# How an antibody Fv engages the S1 motif domain of bS1

The target is the S1 motif domain of small ribosomal subunit protein bS1 from Neisseria meningitidis serogroup B. S1 motifs are best known as RNA-binding folds. Every structure and every outcome described here is computed, not measured in an experiment.

Target sequence: GSLVKGSVKSVDAKGAVIALSDEVEGYLPASEFAADRVEDLTTKLKEGDEVEAVIVTVDRKNRSIKLSVK

The binder is an antibody Fv, a heavy-chain and a light-chain variable domain, numbered sequentially along each chain rather than by an antibody scheme.

Starting design: VH: QVQLKESGPGLVQPSQTLSLTCTVSGFSLTDDGVNWVRQATGRGLEWMGGVDDDGDTDYNSALKSRLTITRDTSKSQVFLKMHSLQSEDTATYYCARVVQFGILPNYAMDAWGQGTTVTVSS VL: DIQMTQSPASLSASLGETVTIECRASEDISFGLAWYQQKPGKSPQLLIYNFDDLHTGVPSRFSGSGSGTQYSLKINSLQSEDVASYFCQHGDSTSFTFGGGTKLELK

A model of the two together, with the target as the first chain:
Amino acid sequence: GSLVKGSVKSVDAKGAVIALSDEVEGYLPASEFAADRVEDLTTKLKEGDEVEAVIVTVDRKNRSIKLSVK
Amino acid sequence: QVQLKESGPGLVQPSQTLSLTCTVSGFSLTDDGVNWVRQATGRGLEWMGGVDDDGDTDYNSALKSRLTITRDTSKSQVFLKMHSLQSEDTATYYCARVVQFGILPNYAMDAWGQGTTVTVSS
Amino acid sequence: DIQMTQSPASLSASLGETVTIECRASEDISFGLAWYQQKPGKSPQLLIYNFDDLHTGVPSRFSGSGSGTQYSLKINSLQSEDVASYFCQHGDSTSFTFGGGTKLELK
Repeated sequence: GSLVKGSVKSVDAKGAVIALSDEVEGYLPASEFAADRVEDLTTKLKEGDEVEAVIVTVDRKNRSIKLSVK
Repeated sequence: QVQLKESGPGLVQPSQTLSLTCTVSGFSLTDDGVNWVRQATGRGLEWMGGVDDDGDTDYNSALKSRLTITRDTSKSQVFLKMHSLQSEDTATYYCARVVQFGILPNYAMDAWGQGTTVTVSS
Repeated sequence: DIQMTQSPASLSASLGETVTIECRASEDISFGLAWYQQKPGKSPQLLIYNFDDLHTGVPSRFSGSGSGTQYSLKINSLQSEDVASYFCQHGDSTSFTFGGGTKLELK
């Protein structure tokens, strides 16, 4: 449950990839962006946006992290 | 057009080692991964393991101790080797292409082989 | 590991009816849910990926829905070619888990 900051590397309707450091990425599902349903996350985020999120799960093998903004 | 075909022995003895080959065409093993999935007659599907496009392998924890998956990308082949066969290993064995849909780690199997039936009998 | 519990195990329905098959995950999932159809004597085929996206060539009478731990496959206006077993699946970069399956038959 730690707070982290990162920038949006890529985004599609159902999620975003967030750069957290040089070799560490987090992923943010659209369902974890807001309490209300988000049909198309690209209406809310774009490449380069800064995002503050909570770590839900860490995948050390793939150096990736599941994130939540909720 | 993507195709996968399983081949190997149909009948094996208990305690022996199963060796199966999945031959693929229509895609490169360096672009997409391949899973092995088995199904006992009248039963559900069981993921056994797979090899991804980087050559990394992952296994079902229940089978991990006796299962090895390898590949030869130049021959477009993926191999399954499973030791210490028992009667409950009787099943149809499938290989299937694993594709990531979108930018998140959403993986599904969009093309399947016809399957090969393996019977383990004494 | 995430476990997928599928219900019912079997069901019978008439042509033209709407049927719903349920799949429950042992914990919240945010992505990686797929549905497969396996017609008698055939290999499984992908129906739906990423909760509700129809795979190429799948009729629009199939739809997926759900969130959190509870997910559904719906078949509107059942056709005879829909006689099959249906499986849900959760998959990520390291592991895949199938539900136990639902055998659909015509009345």

In the model, the tip of heavy-chain CDR-H3 sits on the target's strands. Heavy-chain Ile103 lies against a patch running from Ser10 to Val17 and makes a backbone hydrogen bond to Asp12. Its neighbor Leu104 touches Gly15, Tyr27 and Pro29, and Pro105 also rests on Tyr27. The light chain covers an adjoining area. Its Phe31 meets Tyr27, Ser30 contacts Pro29 and Lys66, Asp52 and Asp53 form salt bridges with Lys14, and Ser93 hydrogen-bonds to Asn62.

## 1. Light-chain D52T

In the D52T variant, predicted recognition of the target is poorer, and the parent stays as it is. Asp52, in CDR-L2, pairs its negative charge with the positive charge of the target's Lys14. Thr52 is neutral, and the model does not place it with confidence. Losing that charge pairing probably accounts for the result, even though Asp53 next door also reaches Lys14.

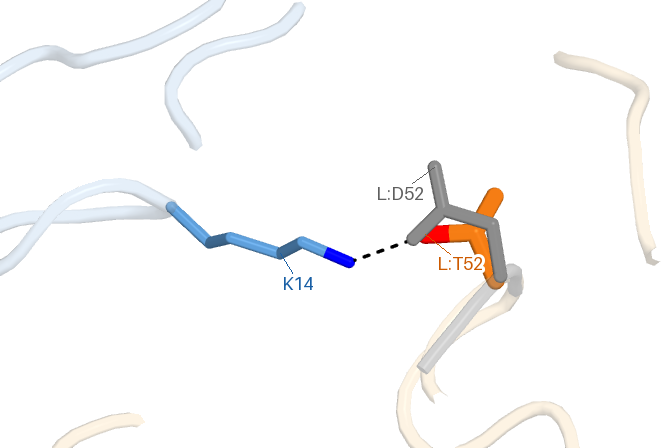
Light-chain D52T beside the target's Lys14, with the old side chain in gray, the new one in orange and the target in blue. In every panel, a dashed line is a polar contact in that particular model; the text counts only contacts that most of the models share.

## 2. Heavy-chain D58E

With D58E in place, the target is predicted to be engaged about as well as by the parent, which is retained. Asp58, in CDR-H2, only grazes the target's Lys61, whereas the longer Glu58 forms a salt bridge with it. The acid is the same and the reach is greater, yet the gain in contact brings no predicted benefit. Perhaps this edge of the interface contributes little.

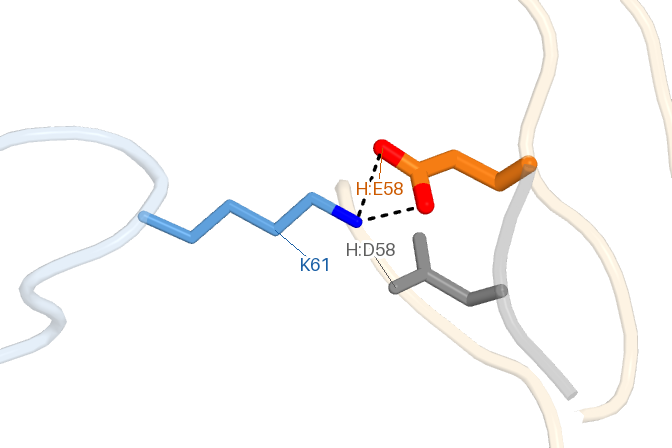
Heavy-chain D58E and the target's Lys61.

## 3. Heavy-chain L104F

The predicted affinity class for L104F is badly compromised, so Leu104 stays. In the parent this CDR-H3 residue nestles against the target's Gly15, Tyr27 and Pro29. Phe104 is also hydrophobic, but it is bulkier and flat, and the model finds no reliable position for it. The likely reading is that the site is sensitive to size and shape as well as to greasiness.

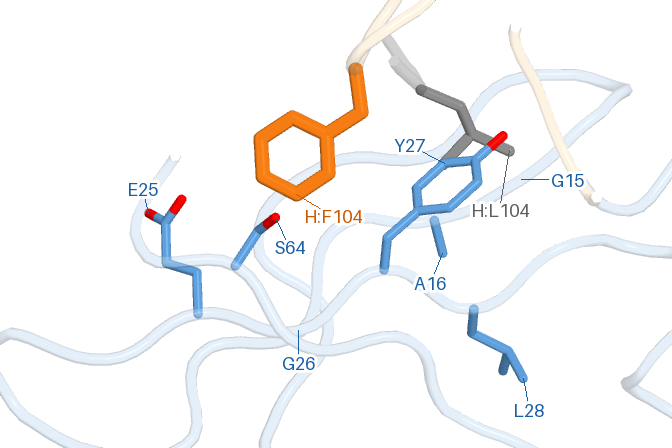
Heavy-chain L104F, with target residues including Gly15, Tyr27 and Leu28.

## 4. Light-chain S30W

S30W appears to improve binding to the target in the prediction, and it becomes part of the parent. Ser30, in CDR-L1, touches the target's Pro29 and Lys66 and hydrogen-bonds to Lys66. Trp30 gives up that hydrogen bond but spreads over Pro29, Glu32, Val56, Lys66 and Leu67, while neighboring light-chain Phe31 gains contact with Lys66. A large aromatic surface probably repays the lost polar contact here.

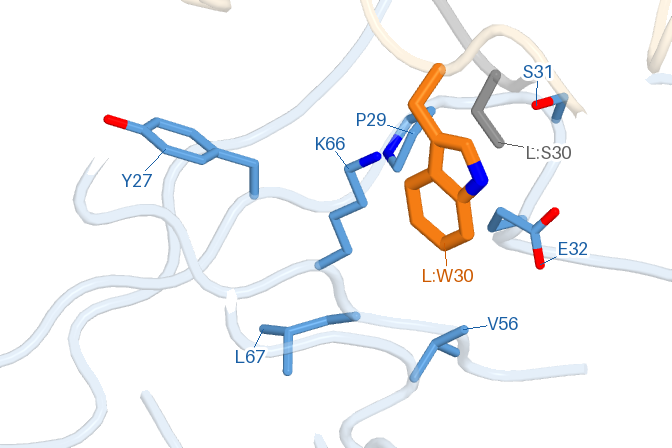
Light-chain S30W, with target residues including Pro29, Glu32, Val56, Lys66 and Leu67.

## 5. Heavy-chain L104R and light-chain D92L

The short version for L104R/D92L: likely much worse binding, and neither substitution is kept. Heavy-chain Leu104 loses its hydrophobic side chain to a long, charged one. Light-chain Asp92, in CDR-L3, gives up a hydrogen bond to the target's Asn62 for a side chain that cannot make one. Neither new residue is placed confidently. Both changes look unfavorable on simple polarity grounds, but the pair does not show how the damage divides.

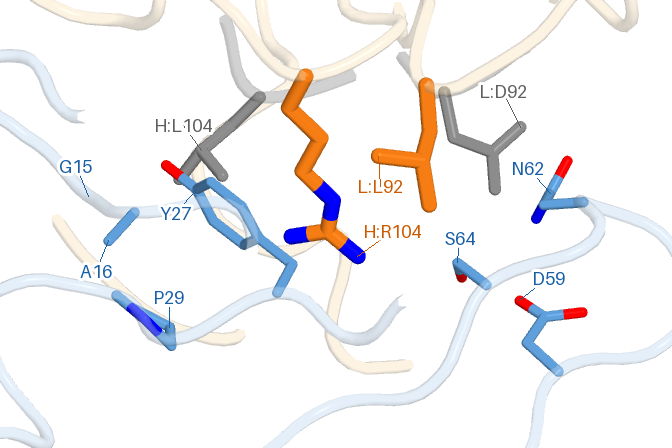
Heavy-chain L104R and light-chain D92L, with target residues including Gly15, Tyr27, Pro29 and Asn62.

## 6. Heavy-chain L104W and light-chain W30Y

Bearing the L104W/W30Y substitutions, the binder is predicted to bind the target less strongly, and the parent is unchanged. Heavy-chain Trp104 leaves Gly15 and Pro29 for Val17, Gly26 and Ser64, keeping Tyr27. Light-chain Tyr30 retains Pro29, Glu32 and Lys66 but loses Val56 and Leu67. The whole pose shifts, and heavy-chain Ile103 loses its backbone hydrogen bond to Asp12. The bulk of Trp104 may force the shift, though the smaller Tyr30 could also contribute to the poorer result.

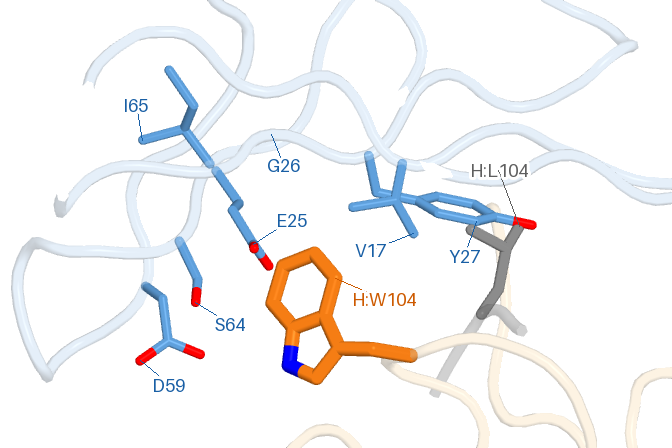
Heavy-chain L104W, with target residues including Val17, Gly26, Tyr27 and Ser64.

## 7. Heavy-chain P105D

In the P105D variant, predicted recognition of the target is far poorer, and Pro105 remains. This CDR-H3 residue rests on the ring of the target's Tyr27. Asp105 is charged, and the model does not settle on a position for it. A nonpolar side chain plausibly suits the tyrosine's aromatic face better than an acid does.

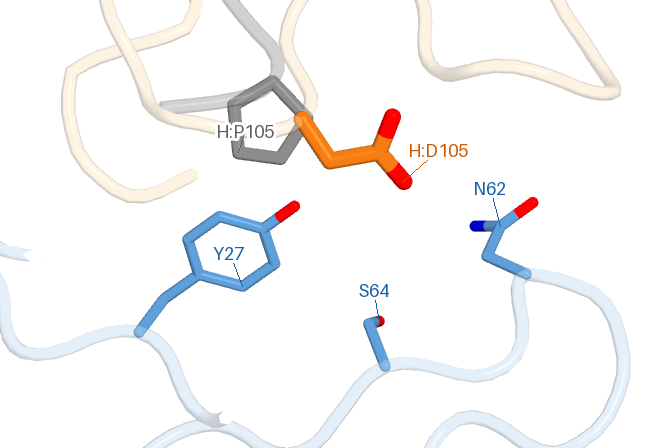
Heavy-chain P105D, with the target's Tyr27, Asn62 and Ser64.

## 8. Heavy-chain G102N and light-chain F31L

With G102N/F31L in place, the target is predicted to be engaged far worse than by the parent, which carries on. Heavy-chain Gly102, in CDR-H3, comes only just within reach of the target's Asp12. Light-chain Phe31, in CDR-L1, contacts Tyr27 and Lys66. Neither Asn102 nor Leu31 is placed reliably. Loss of the aromatic ring at 31 is a plausible cause, but added bulk at 102 could matter as much, and the pair cannot separate them.

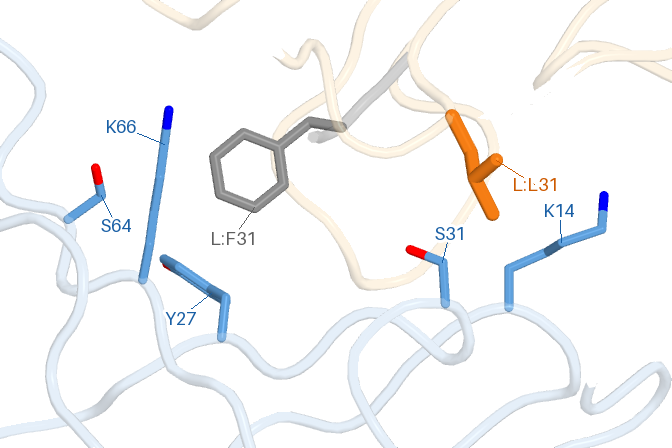
Light-chain F31L, the variant laid onto the earlier design's pose, with target residues including Tyr27 and Lys66.

## 9. Heavy-chain L104K

The predicted affinity class for L104K is compromised, and the parent keeps Leu104. The leucine's contacts with the target's Gly15, Tyr27 and Pro29 give way to a faint brush against Val17 and Tyr27. Lysine is long and positively charged, so it is probably a poor replacement for a compact hydrophobic side chain in this spot.

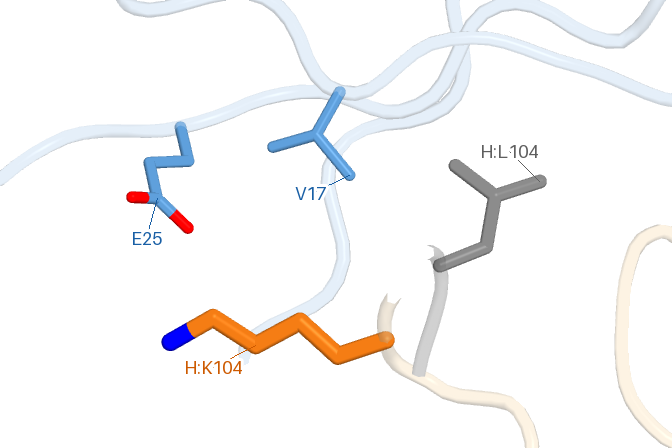
Heavy-chain L104K, the old binder laid onto the new pose, with the target's Val17 and Glu25.

## 10. Heavy-chain L104P

L104P appears to impair binding to the target severely in the prediction, and it is not adopted. Proline is nonpolar, like the leucine that touches Gly15, Tyr27 and Pro29 on the target, but it is smaller and stiffens the backbone. The model gives Pro104 no dependable position. The rigid ring may not suit the loop shape that CDR-H3 needs.

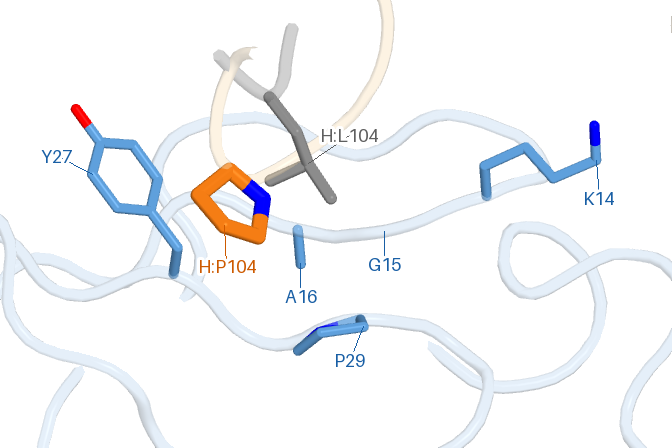
Heavy-chain L104P, the variant laid onto the earlier design's pose, with target residues including Gly15, Tyr27 and Pro29.

## 11. Heavy-chain L104G and light-chain D52V

The short version for L104G/D52V: likely much worse binding, so both original residues stay. Gly104 has no side chain with which to replace the leucine's contacts on the target's Gly15, Tyr27 and Pro29. Val52 has no charge to pair with Lys14. The model is unsure of both new residues. Each loss could plausibly hurt, and their separate shares remain unknown.

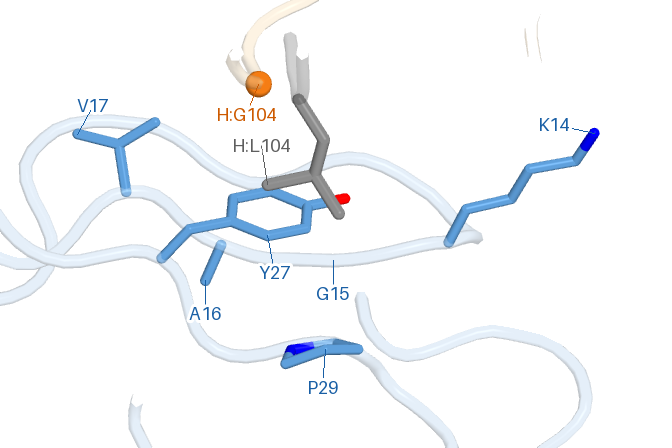
Heavy-chain L104G, with target residues including Gly15, Tyr27 and Pro29.

## 12. Heavy-chain I103M and light-chain D92T

Bearing the I103M/D92T substitutions, the binder is predicted to bind the target less strongly, and the parent holds. Heavy-chain Met103 keeps its backbone hydrogen bond to Asp12 and much of its packing, but loses Gly15 and Ala16. Light-chain Thr92 still hydrogen-bonds to Asn62. Elsewhere, heavy-chain Leu104 and light-chain Phe31 both lose Tyr27. The flexible methionine may fit less snugly than isoleucine, though the paired change at 92 leaves this uncertain.

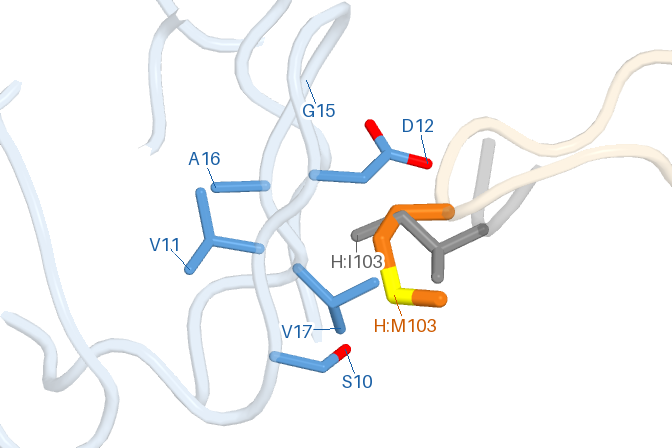
Heavy-chain I103M, with target residues including Ser10, Asp12, Gly15 and Val17.

## 13. Heavy-chain I103Q

In the I103Q variant, predicted recognition of the target is poorer, and Ile103 is retained. The isoleucine's broad packing and its backbone hydrogen bond to Asp12 disappear, leaving Gln103 with only marginal contact to Ser10, Val17 and Tyr27. Heavy-chain Leu104 also drops Tyr27 and Pro29. A polar side chain is probably ill suited to this largely hydrophobic contact.

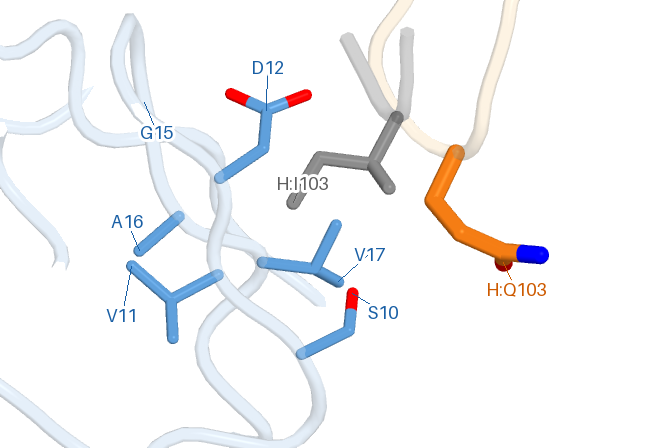
Heavy-chain I103Q, with target residues including Ser10, Asp12, Gly15 and Val17.

## 14. Light-chain N50H

With N50H in place, the target is predicted to be engaged worse than by the parent, which stands. Asn50, in CDR-L2, makes a backbone hydrogen bond to the target's Lys14. His50 keeps that bond and adds side-chain packing on the same lysine. Meanwhile, light-chain Phe31 gives up Tyr27 and Lys66 for Ser31. The local gain may therefore cost more than it earns, by way of the displaced phenylalanine.

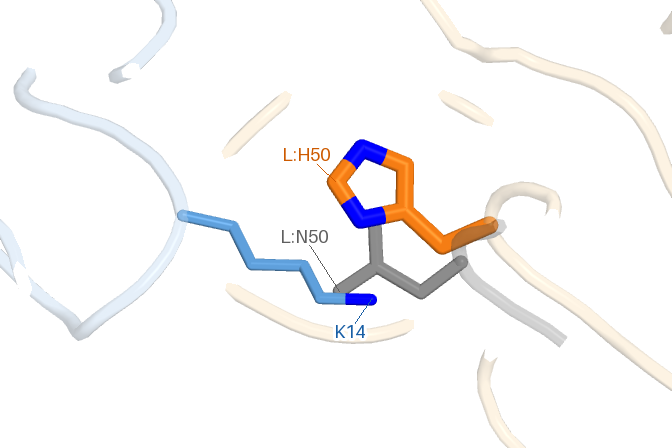
Light-chain N50H and the target's Lys14.

## 15. Light-chain F31Y and S93I

The predicted affinity class for F31Y/S93I is essentially unaltered, and neither substitution is carried forward. Tyr31 keeps the aromatic contacts with the target's Tyr27 and Lys66 and adds a hydrogen bond to Ser64. Ile93, in CDR-L3, exchanges serine's hydrogen bond to Asn62 for packing on it. Keeping an aromatic ring at 31 probably helps preserve binding, although opposing effects from the two changes could also cancel.

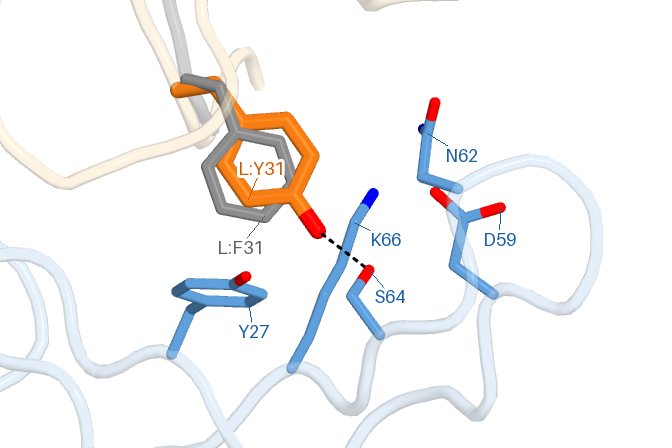
Light-chain F31Y, with target residues including Tyr27, Ser64 and Lys66.

## 16. Light-chain S93Q and T94L

S93Q/T94L appears to improve binding to the target in the prediction, and both substitutions enter the parent. The contacts do not explain why. Ser93 and Thr94, neighbors in CDR-L3, each hydrogen-bond to the target's Asn62. Gln93 merely skims that residue, and Leu94 has no lasting contact with the target. Nor does the pair reveal which change is responsible.

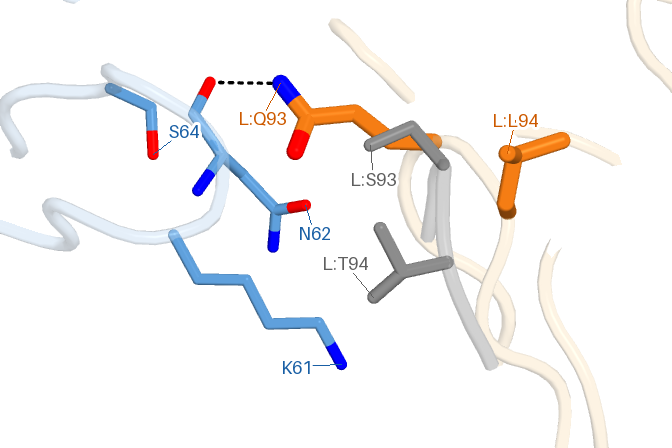
Light-chain S93Q and T94L, with the target's Lys61, Asn62 and Ser64.

## 17. Heavy-chain D58Y and L104F

The short version for D58Y/L104F: likely much worse binding, and the parent is kept. In this parent, Asp58 forms a salt bridge with the target's Lys61; Tyr58 has no steady contact. Phe104 is placed this time, against Gly15, Tyr27, Leu28 and Pro29, but Ile103 beside it loses its backbone hydrogen bond to Asp12. The lost charge pair and the bulkier ring may both contribute, and the pair does not isolate either.

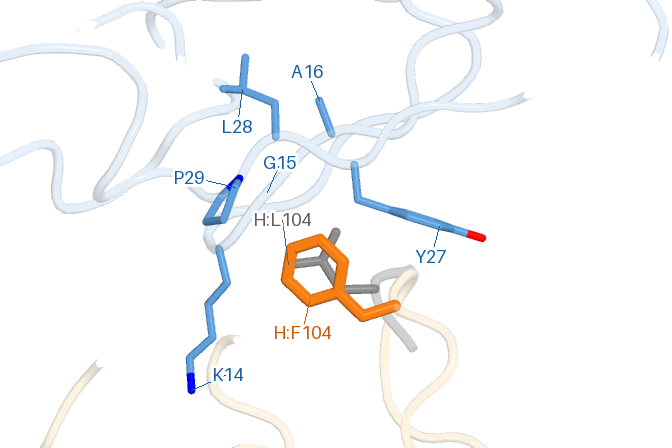
Heavy-chain L104F, with target residues including Gly15, Tyr27, Leu28 and Pro29.

## 18. Heavy-chain I103V and light-chain L94D

Bearing the I103V/L94D substitutions, the binder is predicted to bind the target more strongly, and both join the parent. Heavy-chain Val103 loses Gly15 but keeps the other contacts, including the backbone hydrogen bond to Asp12. Light-chain Asp94 gains a salt bridge with Lys61 and a hydrogen bond to Asn62, despite sitting near the like-charged Asp59. The new charge pairing is a plausible source of the gain, but the valine's share is unresolved.

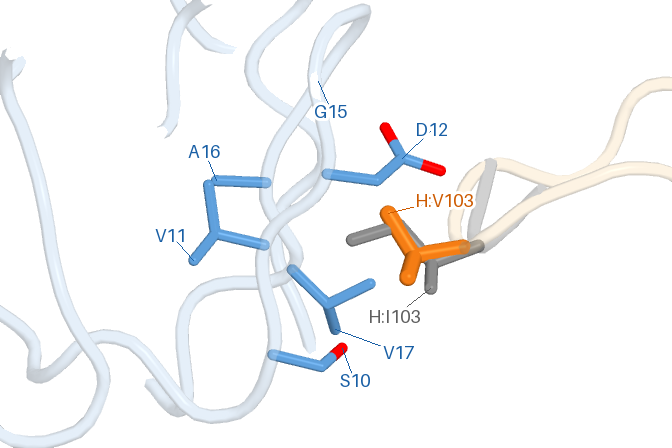
Heavy-chain I103V, with target residues including Ser10, Asp12, Gly15 and Val17.

## The overall best design

The variant from trial 18 is the overall best, and its predicted binding is far better than that of the starting design. It differs by heavy-chain I103V and light-chain S30W/S93Q/T94D.

Final design: VH: QVQLKESGPGLVQPSQTLSLTCTVSGFSLTDDGVNWVRQATGRGLEWMGGVDDDGDTDYNSALKSRLTITRDTSKSQVFLKMHSLQSEDTATYYCARVVQFGVLPNYAMDAWGQGTTVTVSS VL: DIQMTQSPASLSASLGETVTIECRASEDIWFGLAWYQQKPGKSPQLLIYNFDDLHTGVPSRFSGSGSGTQYSLKINSLQSEDVASYFCQHGDQDSFTFGGGTKLELK

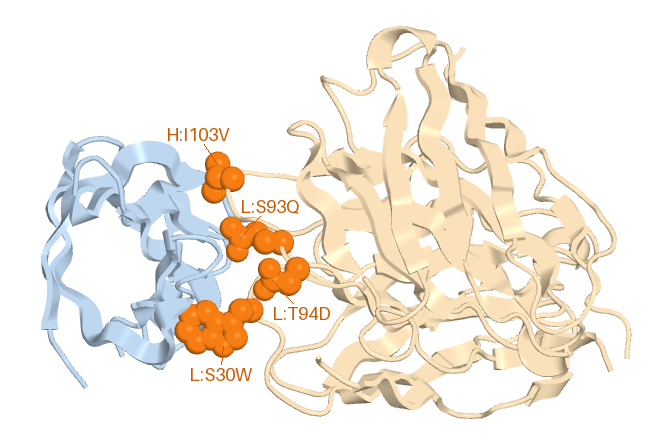
The whole final complex, with the target in pale blue, the binder in pale orange and the side chains that differ from the start as orange spheres.

## What this target wants from a binder

The predictions favor a compact, hydrophobic CDR-H3 tip. At heavy-chain 103, a branched aliphatic residue works: isoleucine and valine both serve, while glutamine does not, and methionine fares worse in a paired test. Position 104 is the strictest. Leucine outperforms every replacement tried, and phenylalanine, lysine and proline each fail alone. Neither extra bulk nor charge is advisable there. Proline suits 105, over Tyr27, where aspartate is strongly disfavored.

On the light chain, tryptophan at 30 is the clearest single gain, covering a surface around Pro29, Val56 and Leu67. An aromatic residue looks preferable at 31, though both tests there came with other changes. Asparagine is favored over histidine at 50.

The target's lysines call for acids. Asp52 opposite Lys14 is worth keeping, and Asp53 contacts the same lysine but is untested. Near Lys61, heavy-chain 58 accepts aspartate or glutamate, and light-chain Asp94 is promising, with its credit shared with I103V. The benefit of Gln93 is likewise tied to its partner change and has no clear structural explanation. In general, the predictions favor avoiding substitutions that disturb the CDR-H3 tip or light-chain Phe31, even when they add a contact of their own.